# Antibody Fv variants against bacterial LL-diaminopimelate aminotransferase

The target is bacterial LL-diaminopimelate aminotransferase: MRATIDYYLENARIIREGLEGAGYKVFGGVNAPYIWLKTPGAMKSWDFFDQLMREAHVVGTPGAGFGAHGEGYFRLTAFATRENTEKAIERIKAGM

The starting Fv and first baseline, numbered sequentially along each chain: VH: EVQLQQSGAELVKPGASVKLSCKASGYTFTDSLIHWVKQRPGRGLEWIGRIYVKRGYTKYNLKFKSKATLTVDKPSSTAYMQLSSLTSEDSAVYYCARELIGTESGMDYWGQGTTLTVSS VL: QAVVTQESALTTSPGETVTLTCRSSTGAVTTDYYPNWVQEKPRHLFTGLIGGTSNRYPGVPARFSGSLIGNKAALTITGAQTEDEAIYFCALWDNLIPVFGGGTKLTVL

All structures and effects on binding are computed, not measured, with each outcome reflecting how a predicted interface is rated.

## Threonine in place of light-chain Trp93

This CDR-L3 variant comes out behind in the prediction. Trp93 has no steady target contact, yet with threonine the binding geometry becomes uncertain. Contacts do not explain the loss, though the large ring may support neighbouring loops.

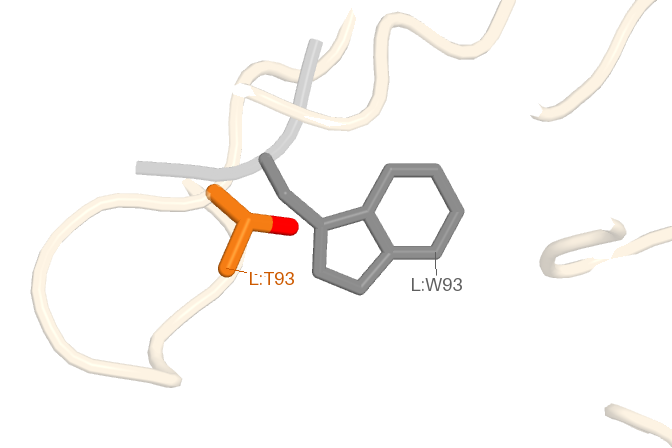
Threonine (orange) in place of light-chain Trp93 (gray), with no target residue (blue in other close-ups) near enough to draw. Only one of the repeated predictions is pictured each time, with dashes for its possible hydrogen bonds; only those that persist from model to model count as bonds in the text.

## Glutamine in place of heavy-chain Arg55

Predicted binding is weaker with this CDR-H2 change. Arg55 forms a salt bridge with target Glu17 while lying near the like charge of target Arg13. Neutral glutamine cannot be placed reliably, suggesting that the attraction outweighs the repulsion.

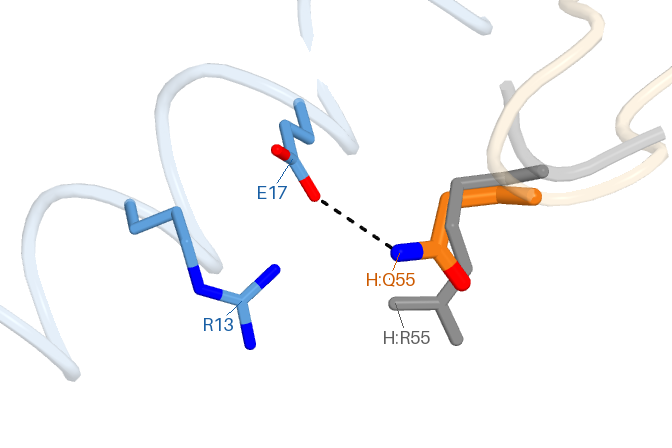
Glutamine in place of heavy-chain Arg55, beside target Arg13 and Glu17.

## Tyrosine in place of heavy-chain Lys59, tryptophan in place of heavy-chain Ser105, valine in place of light-chain Leu96

The combination is predicted to bind far worse. In the baseline, Lys59 grazes target Met96, the Ser105 backbone hydrogen-bonds to target Lys25, and Leu96 rests against target Tyr24 and Pro40. The variant has no well-defined docking. Crowding by tryptophan or valine's shorter reach could contribute, but neither is isolated.

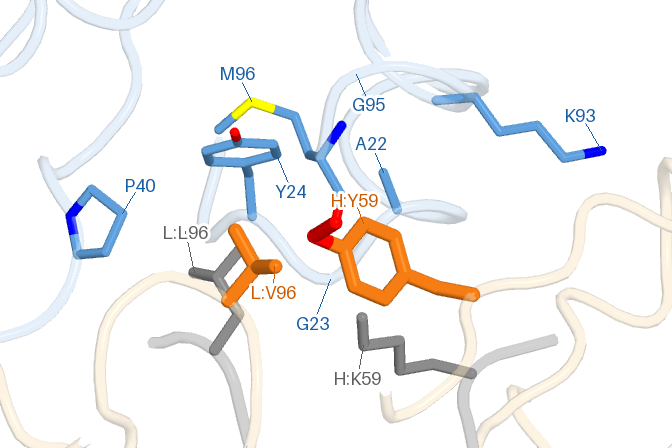
Valine in place of light-chain Leu96 and tyrosine in place of heavy-chain Lys59, near target Tyr24, Pro40 and Met96.

## Glutamate in place of heavy-chain Tyr57

This variant is expected to be a much weaker binder. Tyr57, in CDR-H2, lies against Gly21 and Lys93, both in target helices. Glutamate could in principle pair with the lysine, but no dependable arrangement emerges, perhaps because the ring's broad surface is missing.

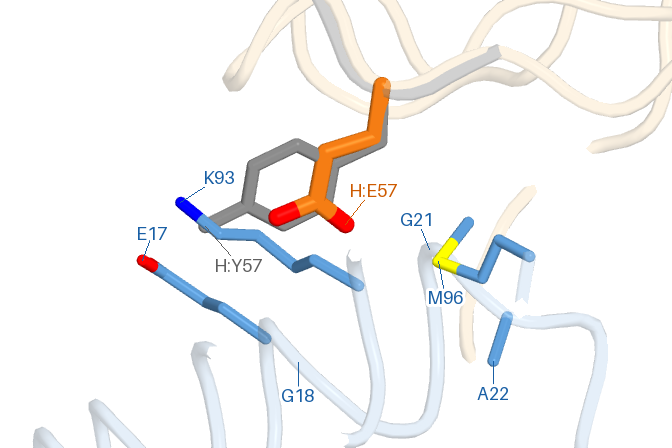
Glutamate in place of heavy-chain Tyr57, overlaid on the baseline pose near target Gly21 and Lys93.

## Tryptophan in place of heavy-chain Tyr52

The change comes out far behind in the prediction. Tyr52, in CDR-H2, covers the target helix at Glu17, Glu20 and Gly21 and hydrogen-bonds to Glu20. With tryptophan the complex is poorly defined, plausibly because the ring is bulkier and lacks the hydroxyl.

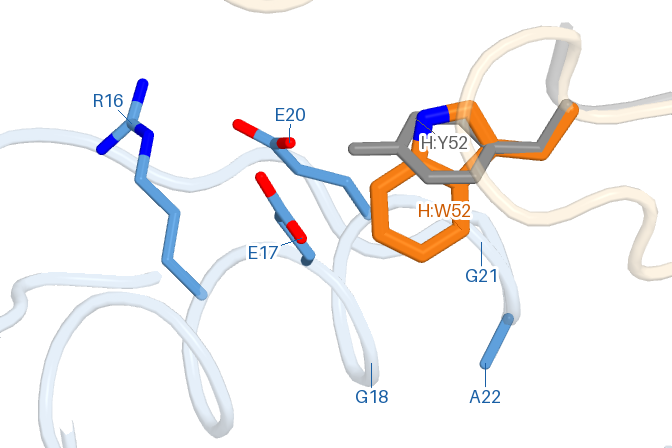
Tryptophan in place of heavy-chain Tyr52, overlaid on the baseline pose near target Glu17, Glu20 and Gly21.

## Histidine in place of heavy-chain Tyr52

Histidine is predicted to bind worse than the baseline, and its placement is also uncertain. Since both a larger and a smaller ring lose ground, tyrosine's size and its bond to target Glu20 appear well matched to this helix.

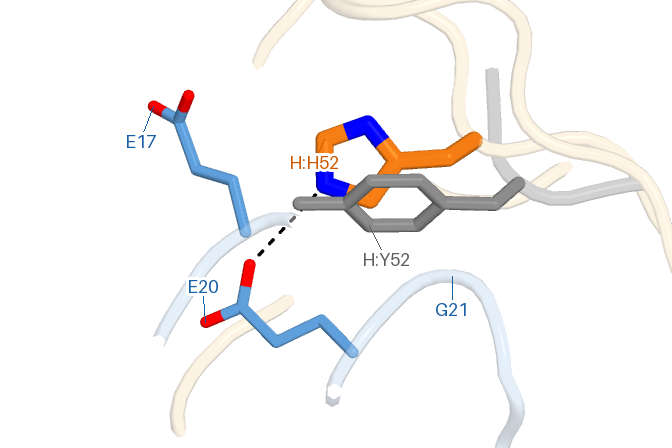
Histidine in place of heavy-chain Tyr52, beside target Glu17, Glu20 and Gly21.

## Valine in place of heavy-chain Ile101

Predicted binding is about the same, so Ile101 stays. Either CDR-H3 side chain touches target Glu20, suggesting that the extra carbon matters little. Shifts elsewhere may cancel: heavy-chain Glu104 gains a hydrogen bond to target Tyr73, for example, while light-chain Leu96 loses contact with target Pro40.

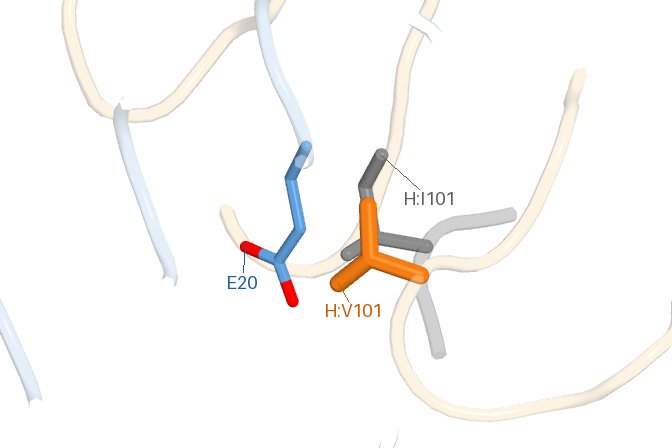
Valine in place of heavy-chain Ile101, beside target Glu20.

## Valine in place of heavy-chain Arg50, tryptophan in place of both heavy-chain Thr103 and light-chain Thr31

Together these changes make predicted binding far weaker. In the baseline, Arg50 hydrogen-bonds to the backbone of target Ala22, Thr31 bonds to target Lys38, and Thr103 only brushes target Lys25. The variant cannot be positioned with confidence, and lost polar contacts cannot be separated from added bulk as causes.

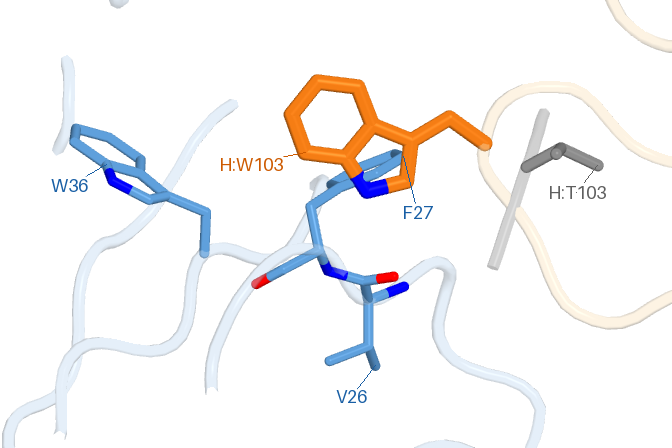
Tryptophan in place of heavy-chain Thr103, overlaid on the baseline pose near target Val26, Phe27 and Trp36.

## Glycine in place of light-chain Asp32

This CDR-L1 variant is predicted to bind better and becomes the baseline. Asp32 contacts target Lys38 and Gly41, forming a salt bridge with the lysine. Glycine gives that up for a hydrogen bond between its backbone and that of Gly41. Light-chain Thr30 also gains a bond to the Gly41 backbone and contact with target Ala42. Removing the side chain may let the two loops fit more closely.

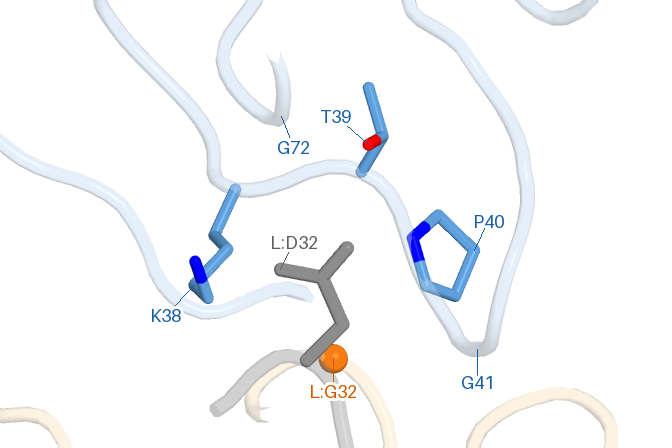
Glycine in place of light-chain Asp32, near target Lys38, Pro40 and Gly41.

## Leucine in place of heavy-chain Glu104

A much weaker binder is expected. Glu104, in CDR-H3, sits against target Phe27 and Lys38, whereas leucine leaves the docking unresolved. Although leucine could suit the aromatic ring, the negative charge near the lysine probably matters more.

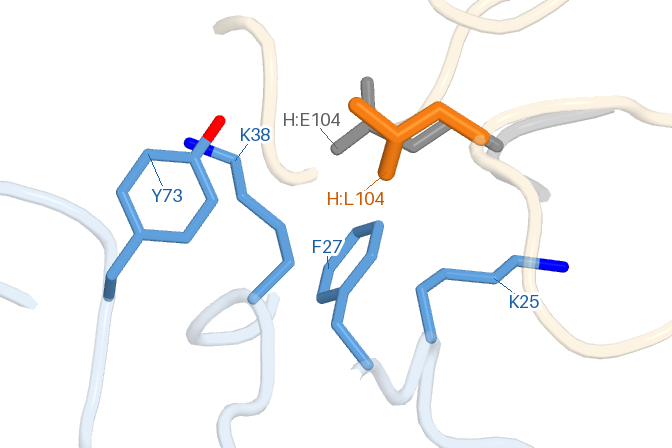
Leucine in place of heavy-chain Glu104, near target Phe27 and Lys38.

## Arginine in place of heavy-chain Tyr57

Arginine comes out behind in the prediction. It keeps the contact with target Gly21 and reaches target Lys93, which tyrosine misses in this baseline, but that brings two positive charges together. Heavy-chain Arg50 shifts its bond from the backbone of target Ala22 to Gly21, and heavy-chain Ser105 loses its bond to target Lys25. A neutral ring seems preferable to either charge here.

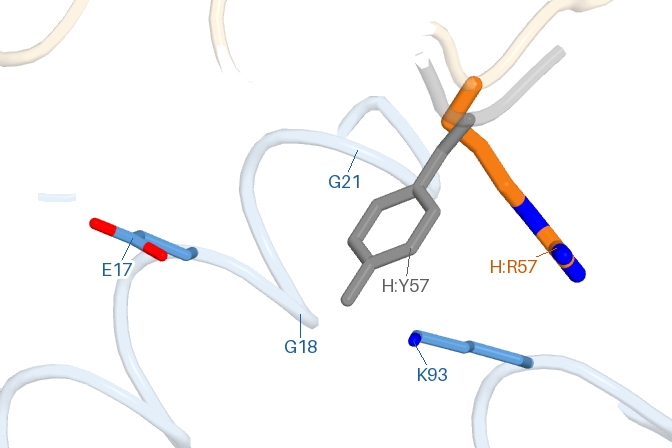
Arginine in place of heavy-chain Tyr57, near target Gly21 and Lys93.

## Alanine in place of heavy-chain Glu99

Predicted binding is much weaker. Alanine removes the CDR-H3 salt bridge to target Lys25, and no reliable binding mode remains. The charge pair therefore looks like an anchor of the interface.

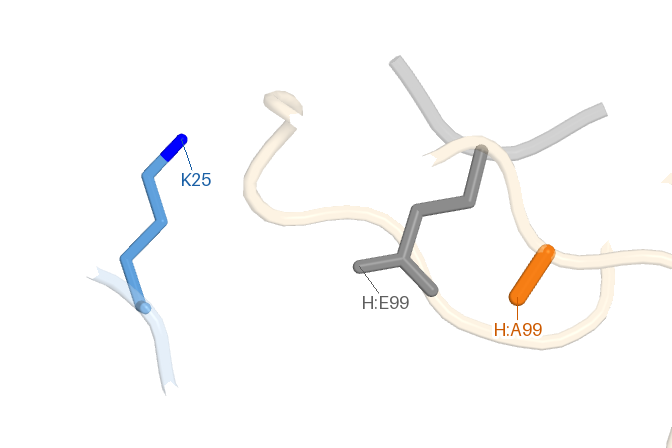
Alanine in place of heavy-chain Glu99, beside target Lys25.

## Proline in place of light-chain Tyr33

This variant is predicted to bind far worse. Tyr33 leans on target Gly41 and Ala42, and with proline the fit becomes uncertain. Proline removes the aromatic surface and restricts the backbone, which may distort CDR-L1.

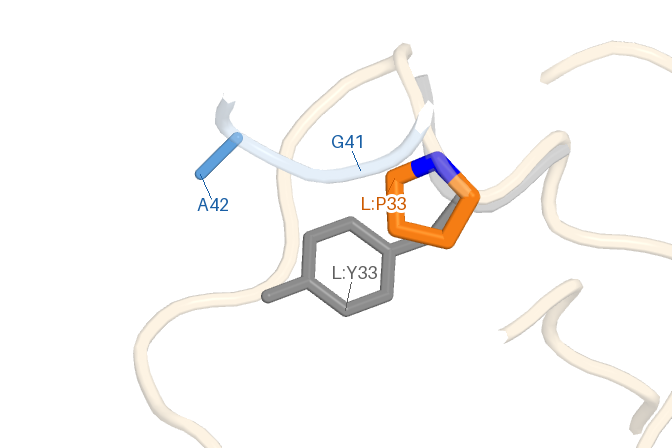
Proline in place of light-chain Tyr33, beside target Gly41 and Ala42.

## Histidine in place of heavy-chain Leu33

This CDR-H1 change comes out ahead in the prediction and is carried forward. Leucine scarcely reaches target Glu20, whereas histidine hydrogen-bonds to its backbone and lies against target Gly21. Light-chain Leu96 also gains contact with target Gly23. The flat, polar ring apparently suits the helix well enough to offset losses elsewhere, including the salt bridge from heavy-chain Lys54 to target Glu17.

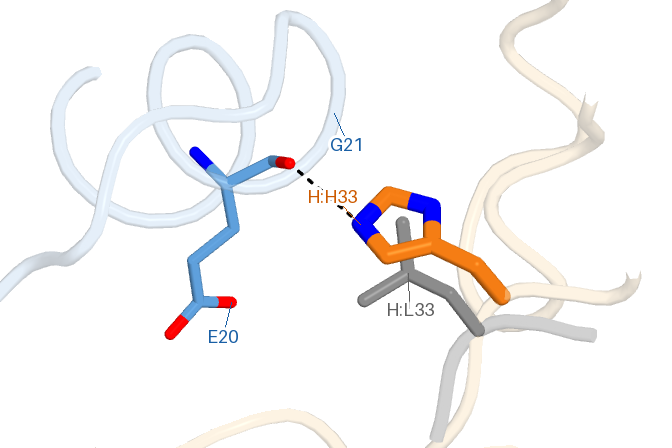
Histidine in place of heavy-chain Leu33, beside target Glu20 and Gly21.

## Asparagine, histidine and isoleucine in place of light-chain Gly32, Tyr33 and Tyr57, respectively

The variant is expected to be a stronger binder, and all three changes enter the baseline. Asn32 keeps glycine's backbone bond to target Gly41, contacts target Lys38, and adds hydrogen bonds to the backbones of target Thr39 and Gly72. His33 touches target Gly41 and Ala42, where the preceding baseline's tyrosine meets only Gly41. Neither residue at position 57, in CDR-L2, has a steady target contact.

Elsewhere, heavy-chain Thr103 gains a backbone bond to target Lys25, while light-chain Thr31 loses its bond to target Lys38. Asparagine's neutral amide is a plausible contributor, but its effect is not isolated.

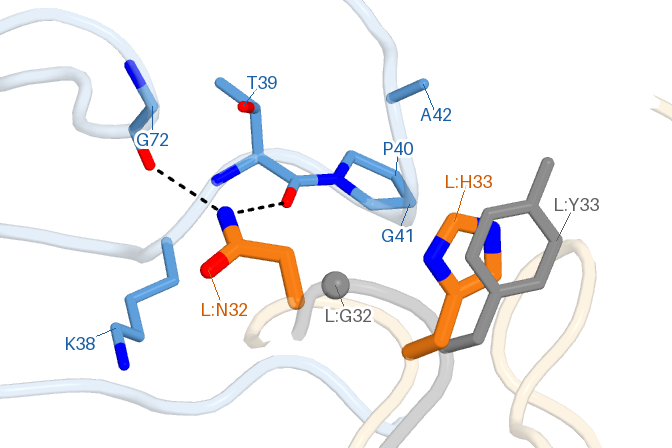
Asparagine and histidine in place of light-chain Gly32 and Tyr33, near target Thr39, Gly41, Ala42 and Gly72.

## Tyrosine in place of light-chain His33

Restoring tyrosine weakens predicted binding, so histidine itself helps in this background and is retained. Both rings contact target Gly41 and Ala42, leaving the preference unexplained by contacts.

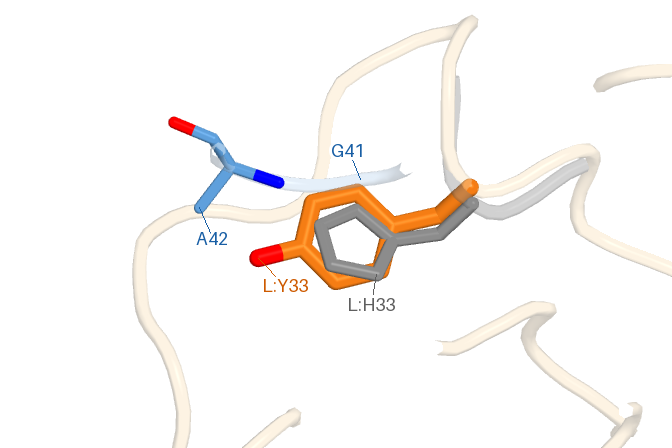
Tyrosine in place of light-chain His33, beside target Gly41 and Ala42.

## Proline in place of heavy-chain Val53, phenylalanine in place of heavy-chain Tyr57, serine in place of light-chain Asn32

This set comes out far behind in the prediction. Serine keeps the backbone bond to target Gly41 but loses target Lys38, Thr39 and Gly72. Phenylalanine preserves the contacts with target Gly21 and Lys93. Position 53 has no steady target contact either way, although heavy-chain Tyr52 and Arg55 no longer press against target Glu17. Lost asparagine bonds or a reshaped CDR-H2 could be responsible, but the changes are not tested separately.

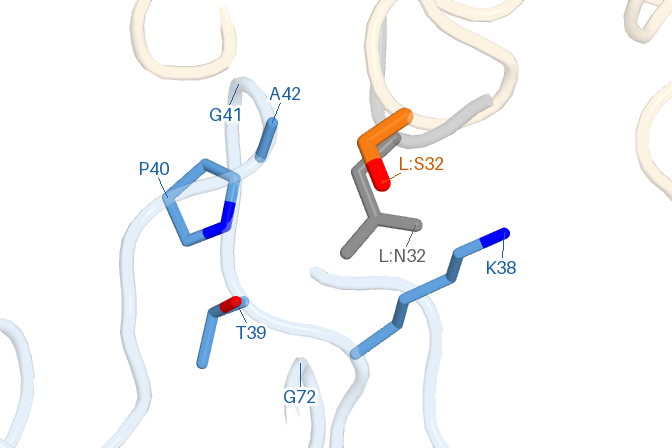
Serine in place of light-chain Asn32, near target Thr39, Gly41 and Gly72.

## Phenylalanine in place of light-chain Leu96

This CDR-L3 variant is predicted to bind much worse. Phenylalanine retains leucine's contacts with target Tyr24 and Pro40 and adds target Gly23. The contacts do not account for the decline, though the larger, rigid ring may fit poorly.

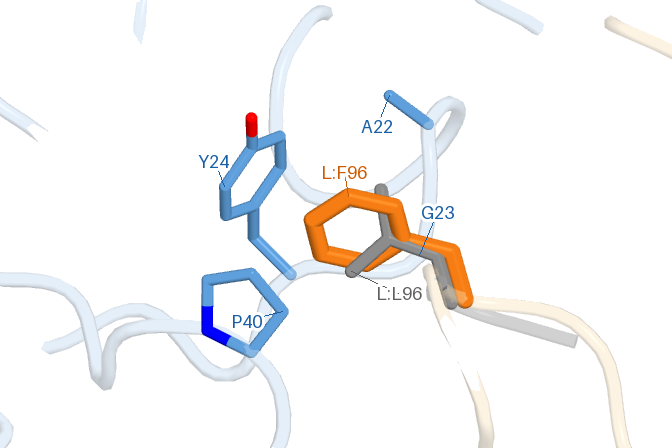
Phenylalanine in place of light-chain Leu96, near target Gly23, Tyr24 and Pro40.

## The resulting design

The best design carries histidine in place of heavy-chain Leu33, with asparagine, histidine and isoleucine in place of light-chain Asp32, Tyr33 and Tyr57. It is predicted to bind far better than the starting Fv, and its interface is modelled with confidence.

Its sequence: VH: EVQLQQSGAELVKPGASVKLSCKASGYTFTDSHIHWVKQRPGRGLEWIGRIYVKRGYTKYNLKFKSKATLTVDKPSSTAYMQLSSLTSEDSAVYYCARELIGTESGMDYWGQGTTLTVSS VL: QAVVTQESALTTSPGETVTLTCRSSTGAVTTNHYPNWVQEKPRHLFTGLIGGTSNRIPGVPARFSGSLIGNKAALTITGAQTEDEAIYFCALWDNLIPVFGGGTKLTVL

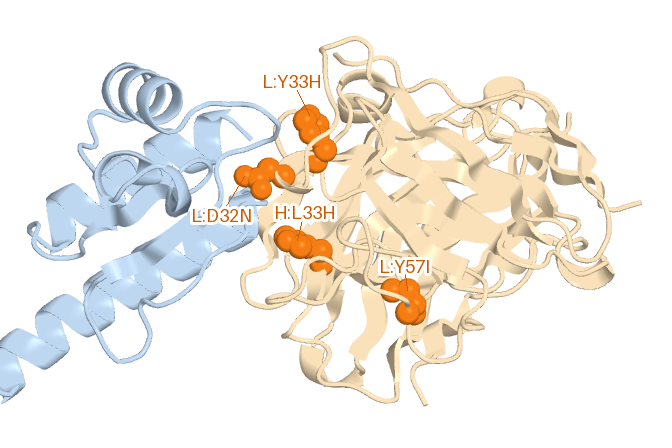
The whole final complex, with the target pale blue, the binder pale orange and side chains that differ from the start as orange spheres.

## What the predictions favor

At the target helix spanning Glu17 to Ala22, the predictions favor polar rings and a complementary charge: heavy-chain His33, Tyr52 and Tyr57 around target Gly21, and heavy-chain Arg55 against target Glu17. They also favor acidic side chains at heavy-chain positions 99 and 104, which pair with target Lys25 and Lys38 in the final design.

The target loop around Gly41 appears to reward hydrogen bonds to its backbone, supplied by light-chain Thr30 and Asn32, with light-chain His33 alongside. A medium-sized aliphatic residue, light-chain Leu96, suits target Tyr24 and Pro40.

The predictions argue against neutralizing heavy-chain Arg55, Glu99 or Glu104, resizing the ring of heavy-chain Tyr52, or putting either charge at heavy-chain position 57. At light-chain positions, they disfavor proline at 33, phenylalanine at 96 and threonine in place of Trp93, even though that tryptophan has no steady contact with the target.